Engineer: The target is a DUF1330 domain-containing protein from the PVC group: MGGIDIAQYRGDNFKGLGYPPLKTWEDKRGGEALAAYILVRVELTDPEQYKKYTQETPAVIAQYGGKFIVRGGPIENMEGPEETARIVILEFPTMDDAKRFYHSEEYQRVRLLREGAAQVQLFAIDGYKG

The starting nanobody, numbered sequentially along its chain, is: QVQLQESGGGLVQAGGSLRLTCALSERNFGIDYLGWFRQPPGKEREFVASLYEDGDYTHYTDSVKGRFTISRDNAENTLYLQMNSLKTEDTAVYYCAAGWNYRGFIKGKADYWGQGTQVTVSS

In silico complex, binder last:
């Protein structure tokens, strides 16, 4: 991000509501220092069944602190082979939250709705800890 | 099951306007893309316009840019195609469509299709 800007001089996207001590937040690496992401590539084979899955996932994702930051948006290919899959990217507060979401009873039940309805590659990756 | 029903087709003179309507069977459809395709006489069905349900993004095939406008009315659960400055080459059966995959969608591989409505543009 450029500049002395936005994020930097509102300093913390959480200004105005109590300010954590500087060192404390850096030591709480799992709590708020770093987001983690689940990246998903989807190739549909049964659209009507897949729709049922997509109707249930937002609630479970939110329950574990996640949010959609990409949900099937348009793709512009810039270099290399064309990306033809539907892409979803979820952001979670921590990698542990992403894992708890994926392995949760709630998600595993919802996941069954997409079995046989799509070919899915799904993985979690840590955010950059600069 | 999601169903799409087009209406509003008809005969119109070149230079004229027509608005196509697509009724969607489910209020909260939730699919990523809605759009319009057309099949000219003797040709394959081709992409016309798309709308990304969750954002401000619309896309048009080059031959209709500036003349056609796609829009959605969520309260009426309806998709529209406003067609202005019509040309005889716009003559086709127009289909409402929906799909999950952007690249497939704009190449004519939608997941749901309407029955089609005939638009005939006379000179």
């Amino acid at each position: 991000m450029g500049g002395i800007d936005i994020a930097q001089y509102r300093g913390d996207n959480f200004k105005g509501l109590g300010y954590p001590p500087l060192k404390t937040w850096e030591d709480k690496r799992g709590g708020e220092a770093l987001a983690a992401y689940i990246l998903v590539r989807v190739e549909l084979t049964d659209p009507e069944q897949y729709k049922k899955y997509t109707q249930e996932t937002p609630a479970v994702i939110a329950q574990y602190g996640g949010k959609f930051i990409v949900r099937g948006g348009p793709i512009e290919n810039m270099e290399g082979p064309e990306e033809t899959a539907r892409i979803v990217i979820l952001e979670f507060p921590t990698m542990d939250d992403a894992k708890r979401f994926y392995h949760s009873e709630e998600y595993q039940r919802v996941r069954l709705l997409r079995e046989g309805a799509a070919q899915v590659q799904l993985f979690a990756i840590d955010g950059y800890k600069g | 099951q999601v169903q799409l029903q087009e209406s509003g087709g008809g005969l119109v003179q070149a230079g004229g306007s027509l608005r196509l309507t697509c009724a969607l069977s489910e209020r909260n459809f939730g699919i990523d893309y809605l759009g319009w395709f057309r099949q000219p006489p003797g040709k394959e069905r081709e992409f016309v316009a798309s709308l990304y349900e969750d954002g401000d993004y619309t896309h048009y095939t080059d031959s209709v840019k500036g003349r056609f406008t796609i829009s959605r009315d969520n309260a009426e659960n309806t998709l529209y195609l406003q067609m202005n400055s019509l040309k005889t080459e716009d003559t086709a059966v127009y289909y409402c469509a929906a799909g999950w995959n952007y690249r497939g969608f704009i190449k004519g591989k939608a997941d749901y299709w309407g029955q089609g409505t005939q638009v005939t543009v006379s000179s």

Analyst: All structures and binding outcomes here are a model's predictions, not laboratory measurements.

Engineer: The first candidate changes W to Y at position 100, in CDR3. The tryptophan rests against the target's L44, Y50, K51, T54 and R86. What happens?

Analyst: By the model, it is far less likely to bind, and no reliable docking emerges. In this starting sequence, the smaller ring may be unable to replace the tryptophan's broad contact.

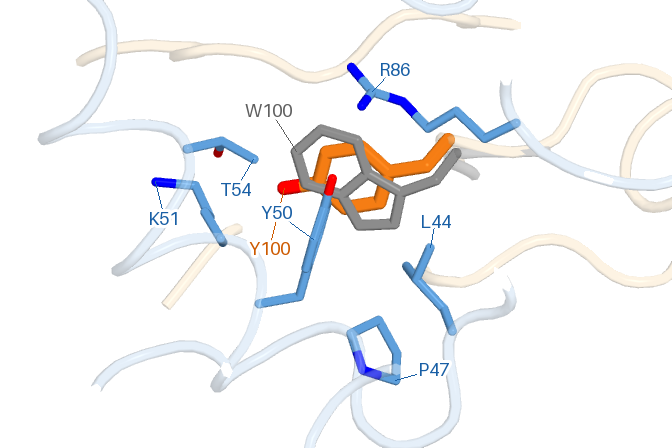
W to Y at position 100 near the target's L44, Y50 and R86, with the old side chain gray, the new one orange and target residues blue. Each close-up shows one of several predicted models, with close polar atoms joined by dashes; only those that persist from model to model count as bonds in the text.

Engineer: Next come Y to H at position 33, in CDR1, and Y to L at 102, in CDR3. Y33 hydrogen-bonds to the target's G72 and G73 backbone and touches G72 and P74. Y102 lies against P74 and I75.

Analyst: The modelled chance of binding falls. H33 keeps the G72 bond and the P74 contact, while L102 touches only P74. Thinner coverage of this target loop may matter, but the two changes cannot be separated here.

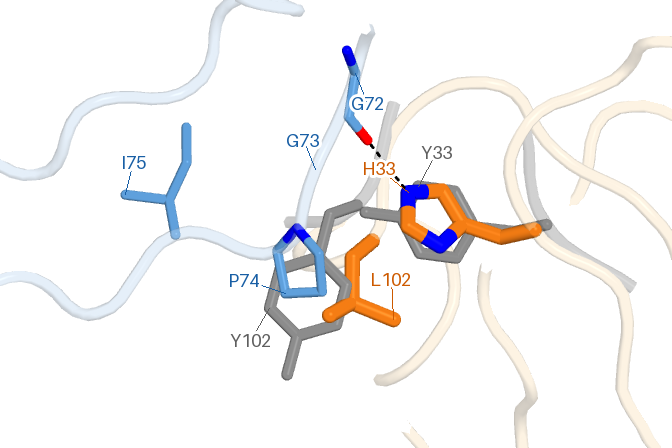
The changes at 33 and 102 beside the target's G72 to I75.

Engineer: What about W to M at position 100 with Y to M at 102, replacing both rings?

Analyst: That candidate is much less likely to bind, the model says. M100 reaches the target's L44, P47 and Y50 but leaves K51 and T54, and M102 misses I75. The binder's K107 also loses its salt bridge to the target's E82. Flexible chains probably cover these surfaces less well than flat rings.

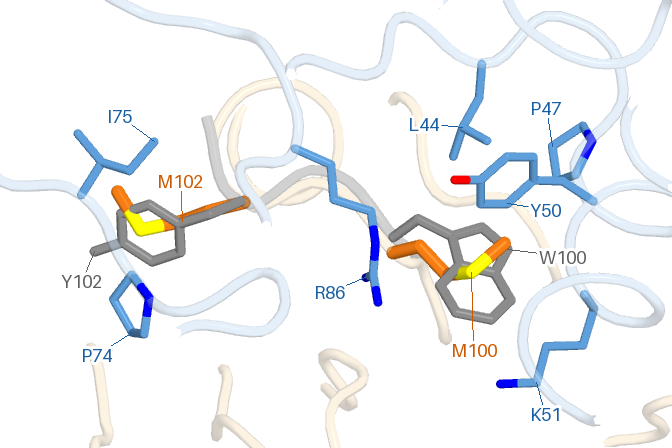
Methionines at 100 and 102 with the target's L44, Y50, P74 and I75.

Engineer: Try N to T at position 101, where the CDR3 asparagine hydrogen-bonds to the target's T84 backbone.

Analyst: The predicted likelihood of binding drops sharply. T101 leans on the target's R86 and lacks the T84 bond, and the binder's Y112 loses contact with P47. The asparagine's bond plausibly holds CDR3 in position.

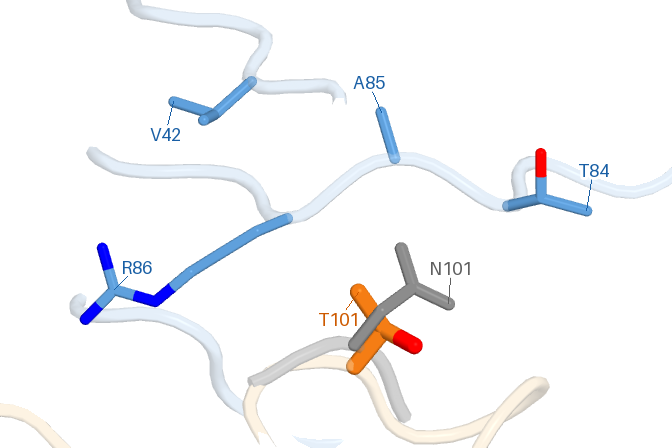
N to T at position 101 near the target's T84, A85 and R86.

Engineer: Now Y to T at position 33 and Y to H at 112. Y33 meets the target's glycine loop, while Y112, ending CDR3, touches P47 and hydrogen-bonds to E48.

Analyst: The model finds binding far less likely and cannot place the nanobody with confidence. Shrinking side chains at two separate patches may remove too much support, though either change could be responsible.

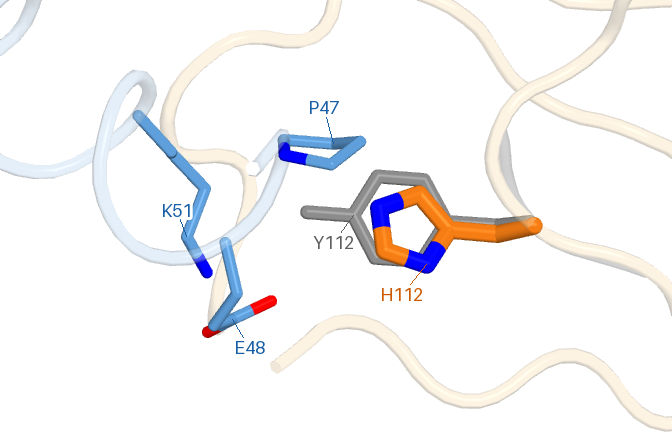
Y to H at position 112, overlaid on the earlier design's pose, near the target's P47, E48 and K51.

Engineer: Take G to D at position 30, in CDR1, and G to R at 104, in CDR3. Neither glycine touches the target consistently.

Analyst: This candidate is more likely to bind, by the model, and becomes the best design so far. D30 forms a salt bridge with the target's R71, while R104 makes no lasting contact. The new charge pair is a plausible reason, but replacing either glycine could also stiffen its loop.

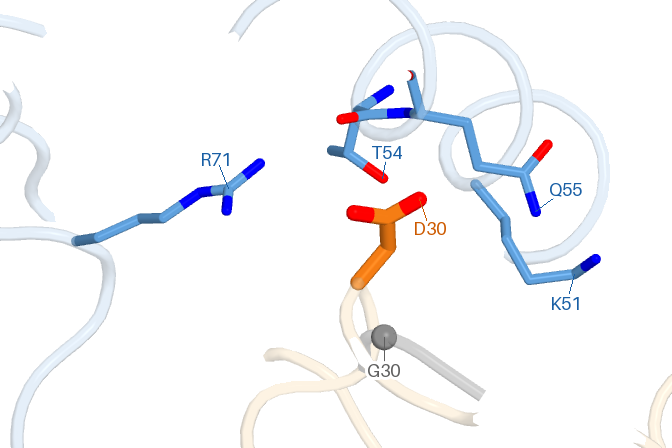
G to D at position 30 with the target's K51, T54, Q55 and R71.

Engineer: On that design, what does Y to H at position 33 do alone? The tyrosine bonds to the target's G72 and G73 backbone and lies on P74.

Analyst: Binding becomes more likely in the prediction, so H33 is carried forward. It bonds to G72 and sits against G73 and P74. The binder's R103 gains contact with I75, although D30 loses its R71 bridge, so the contacts give no clear explanation. The earlier setback with H33 may reflect L102 or the different background.

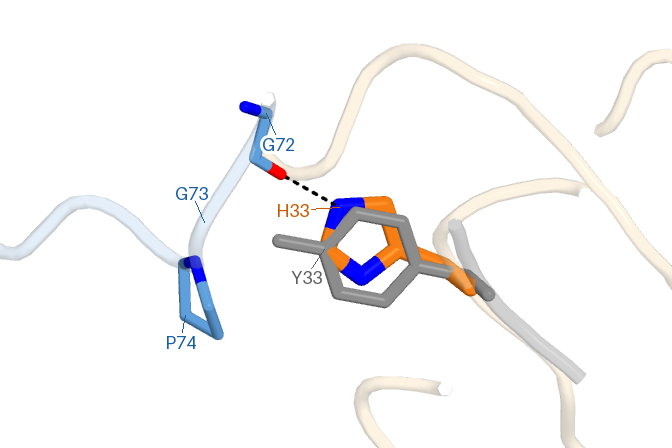
Y to H at position 33 beside the target's G72, G73 and P74.

Engineer: Consider Y to M at position 57, R to Y at 103 and Y to L at 112. Y57, in CDR2, touches the target's P74 and bonds to E76. R103 forms a salt bridge with E82 and contacts I75 and T84. Y112 holds P47 and E48.

Analyst: Against the best design so far, the model makes this much less likely to bind. M57 keeps only P74, Y103 trades the salt bridge for a hydrogen bond and leaves I75, and L112 has no stable contact. Lost polar interactions probably contribute, but no single change can be blamed.

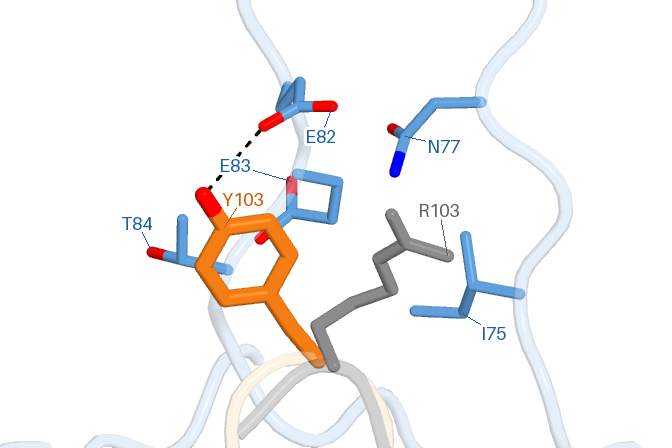
R to Y at position 103 near the target's I75, E82 and T84.

Engineer: Another candidate has W to Y at position 100, K to G at 107 and A to P at 110, all in CDR3. W100 spans the target's L44, P47, Y50, K51, T54 and R86. K107 pairs with E82, and A110 has no regular partner.

Analyst: The model rates it more likely to bind, and all three changes join the best design so far. Y100 nestles against L44, P47 and Y50 and hydrogen-bonds to the backbone of P47 and K51, while its own backbone bonds to R86. G107 and P110 make no sustained contact. Since Y100 fared badly in the starting sequence, context evidently matters: the glycine and proline may reshape CDR3, or the changes already kept may help.

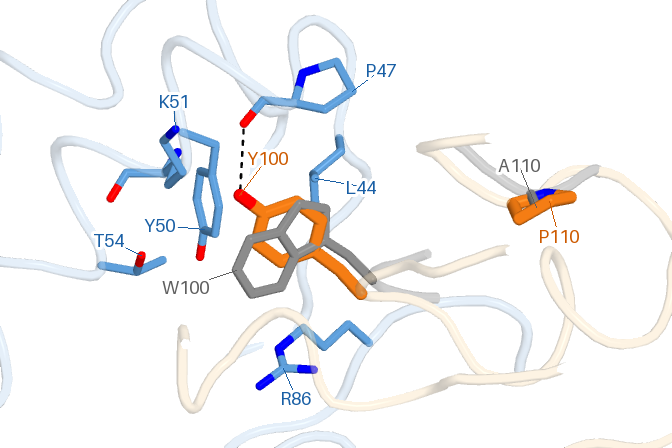
The changes at 100 and 110 with the target's L44, P47, Y50, K51 and R86.

Engineer: Then how about Y to F at position 100, removing just the hydroxyl from that ring?

Analyst: Predicted binding becomes less likely. F100 occupies the same patch but lacks the hydrogen bonds to the target's P47 and K51 backbone. That suggests the hydroxyl helps anchor the ring in this design.

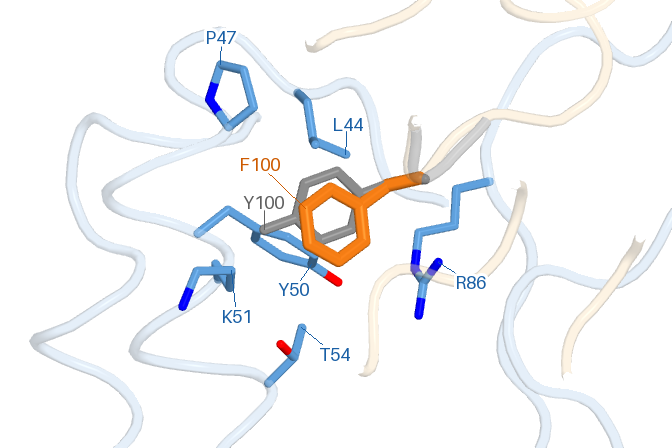
Y to F at position 100 among the target's L44, P47, Y50 and K51.

Engineer: Next, D to L at position 30 and N to G at 101. In the best design so far, D30 touches the target's T54 and forms salt bridges with R71 and R86. N101 bonds to T84.

Analyst: Binding is far less likely by the model, which offers no trustworthy arrangement. Leucine cannot pair with arginine's charge, and glycine has no side chain to reach T84. Either loss could matter.

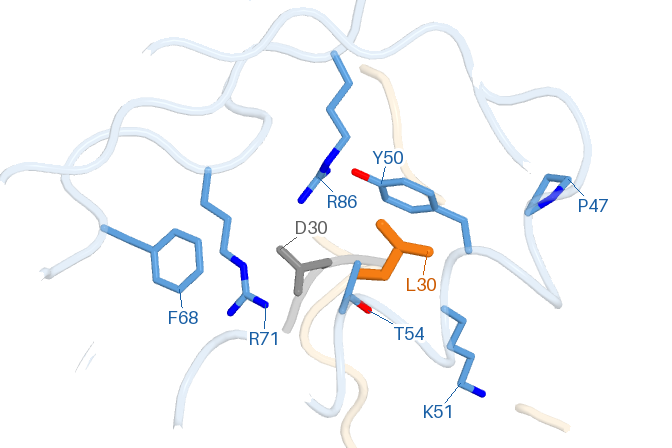
D to L at position 30 near the target's T54, R71 and R86.

Engineer: Suppose we make D to Y at position 32, Y to N at 102 and Y to E at 112. D32, in CDR1, pairs with the target's R86, Y102 covers P74 and I75, and Y112 meets P47 and E48.

Analyst: The computed prospect of binding falls steeply, and the complex is uncertain. Possible causes include the forfeited salt bridge, the missing rings and a negative charge placed near E48.

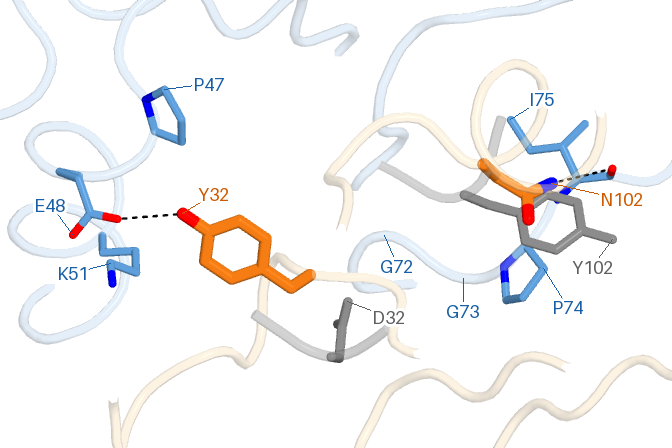
The changes at 32 and 102, with target residues including G72, P74 and I75.

Engineer: And D to L at position 30, Y to H at 52 and Y to V at 100? D30 pairs with the target's arginines and Y100 sits by Y50. Y52, in CDR2, bonds to the R71 backbone and lies along G72 to P74.

Analyst: This one is much less likely to bind, by the model, with no dependable placement. Valine lacks tyrosine's reach and hydroxyl, and D30's charge is gone, so the histidine's own effect is unclear.

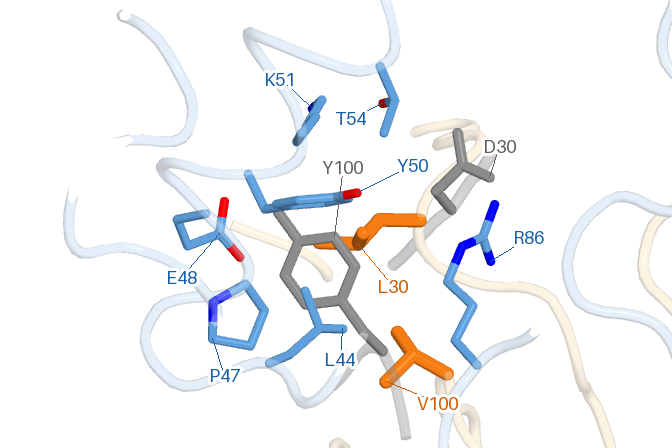
The changes at 30 and 100 near the target's L44, Y50, T54 and R86.

Engineer: What of H to Y at position 33 with Y to L at 100? H33 meets the target's G72 and P74, and Y100 bonds to P47 and K51.

Analyst: The model puts its likelihood of binding far lower. Y33 recovers its G73 bond, but L100 leaves P47 and Y50 and lacks the hydroxyl's bonds. The binder's E26 also loses its salt bridge to K51. Both changes may hurt, since each undoes a choice favored earlier.

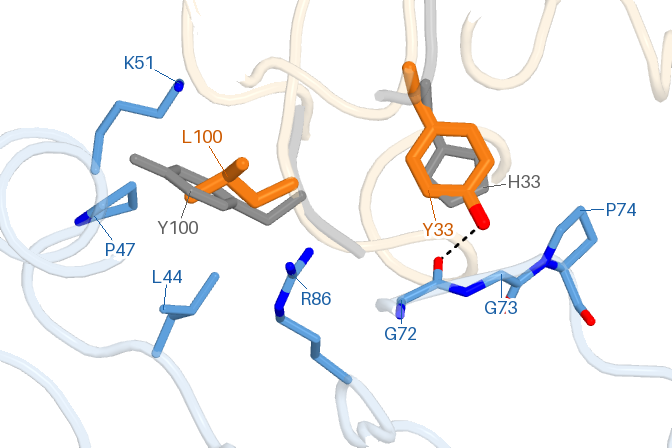
The changes at 33 and 100 with the target's L44, K51, G72 and P74.

Engineer: Now F to Y at position 29, Y to R at 100 and Y to F at 102. F29, in CDR1, only grazes the target's R71. Y100 lies by K51 and R86, and Y102 by P74 and I75.

Analyst: It comes out far less likely to bind, and the model settles on no convincing complex. Arginine may be repelled by K51 and R86, though the other changes are not tested alone.

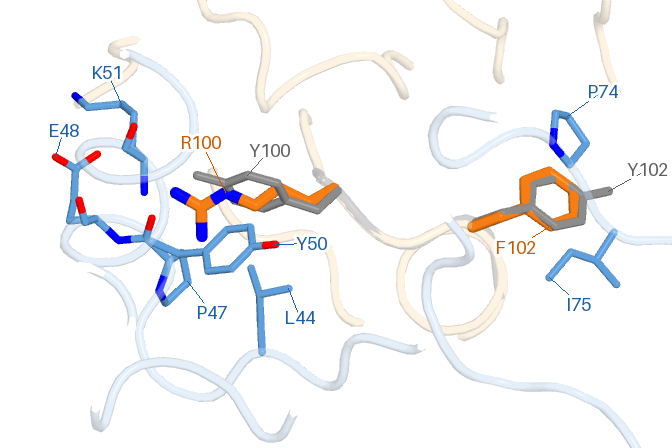
The changes at 100 and 102, overlaid on the earlier design's pose, near the target's Y50, K51, P74 and I75.

Engineer: Which design is best overall?

Analyst: The one carrying D30, H33, Y100, R104, G107 and P110. The model places it confidently and finds it far more likely to bind than the start: QVQLQESGGGLVQAGGSLRLTCALSERNFDIDHLGWFRQPPGKEREFVASLYEDGDYTHYTDSVKGRFTISRDNAENTLYLQMNSLKTEDTAVYYCAAGYNYRRFIGGKPDYWGQGTQVTVSS

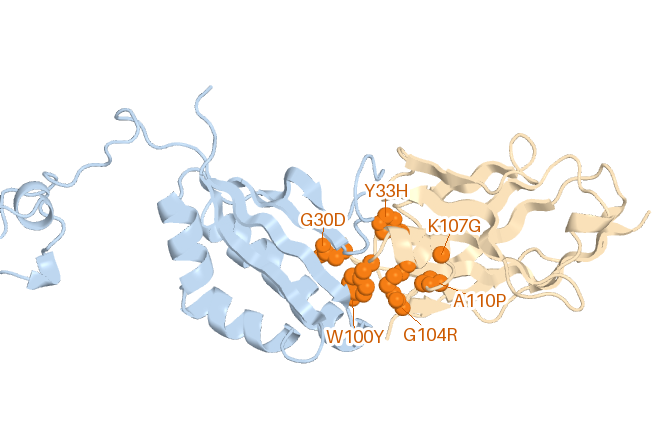
The final complex, with the target pale blue, the binder pale orange and side chains differing from the start as orange spheres.

Engineer: So what does this target want from a binder?

Analyst: The predictions favor an aromatic ring at binder position 100 against the target's L44, P47 and Y50. In the final setting, tyrosine with its hydroxyl beats phenylalanine. They also favor asparagine at 101 for the T84 backbone and histidine at 33 for the glycine loop.

With less certainty, since these positions change only in groups, they favor acids at 30 and 32 facing R71 and R86, and arginine at 103 facing E82. The same goes for tyrosines at 52, 57 and 102 around P74, and at 112 beside P47 and E48.

Avoid swapping those rings for non-aromatic side chains, giving up the N101 bond, or placing like charges together. Judge each change in context, because the same residue can fare differently as the rest of the binder changes.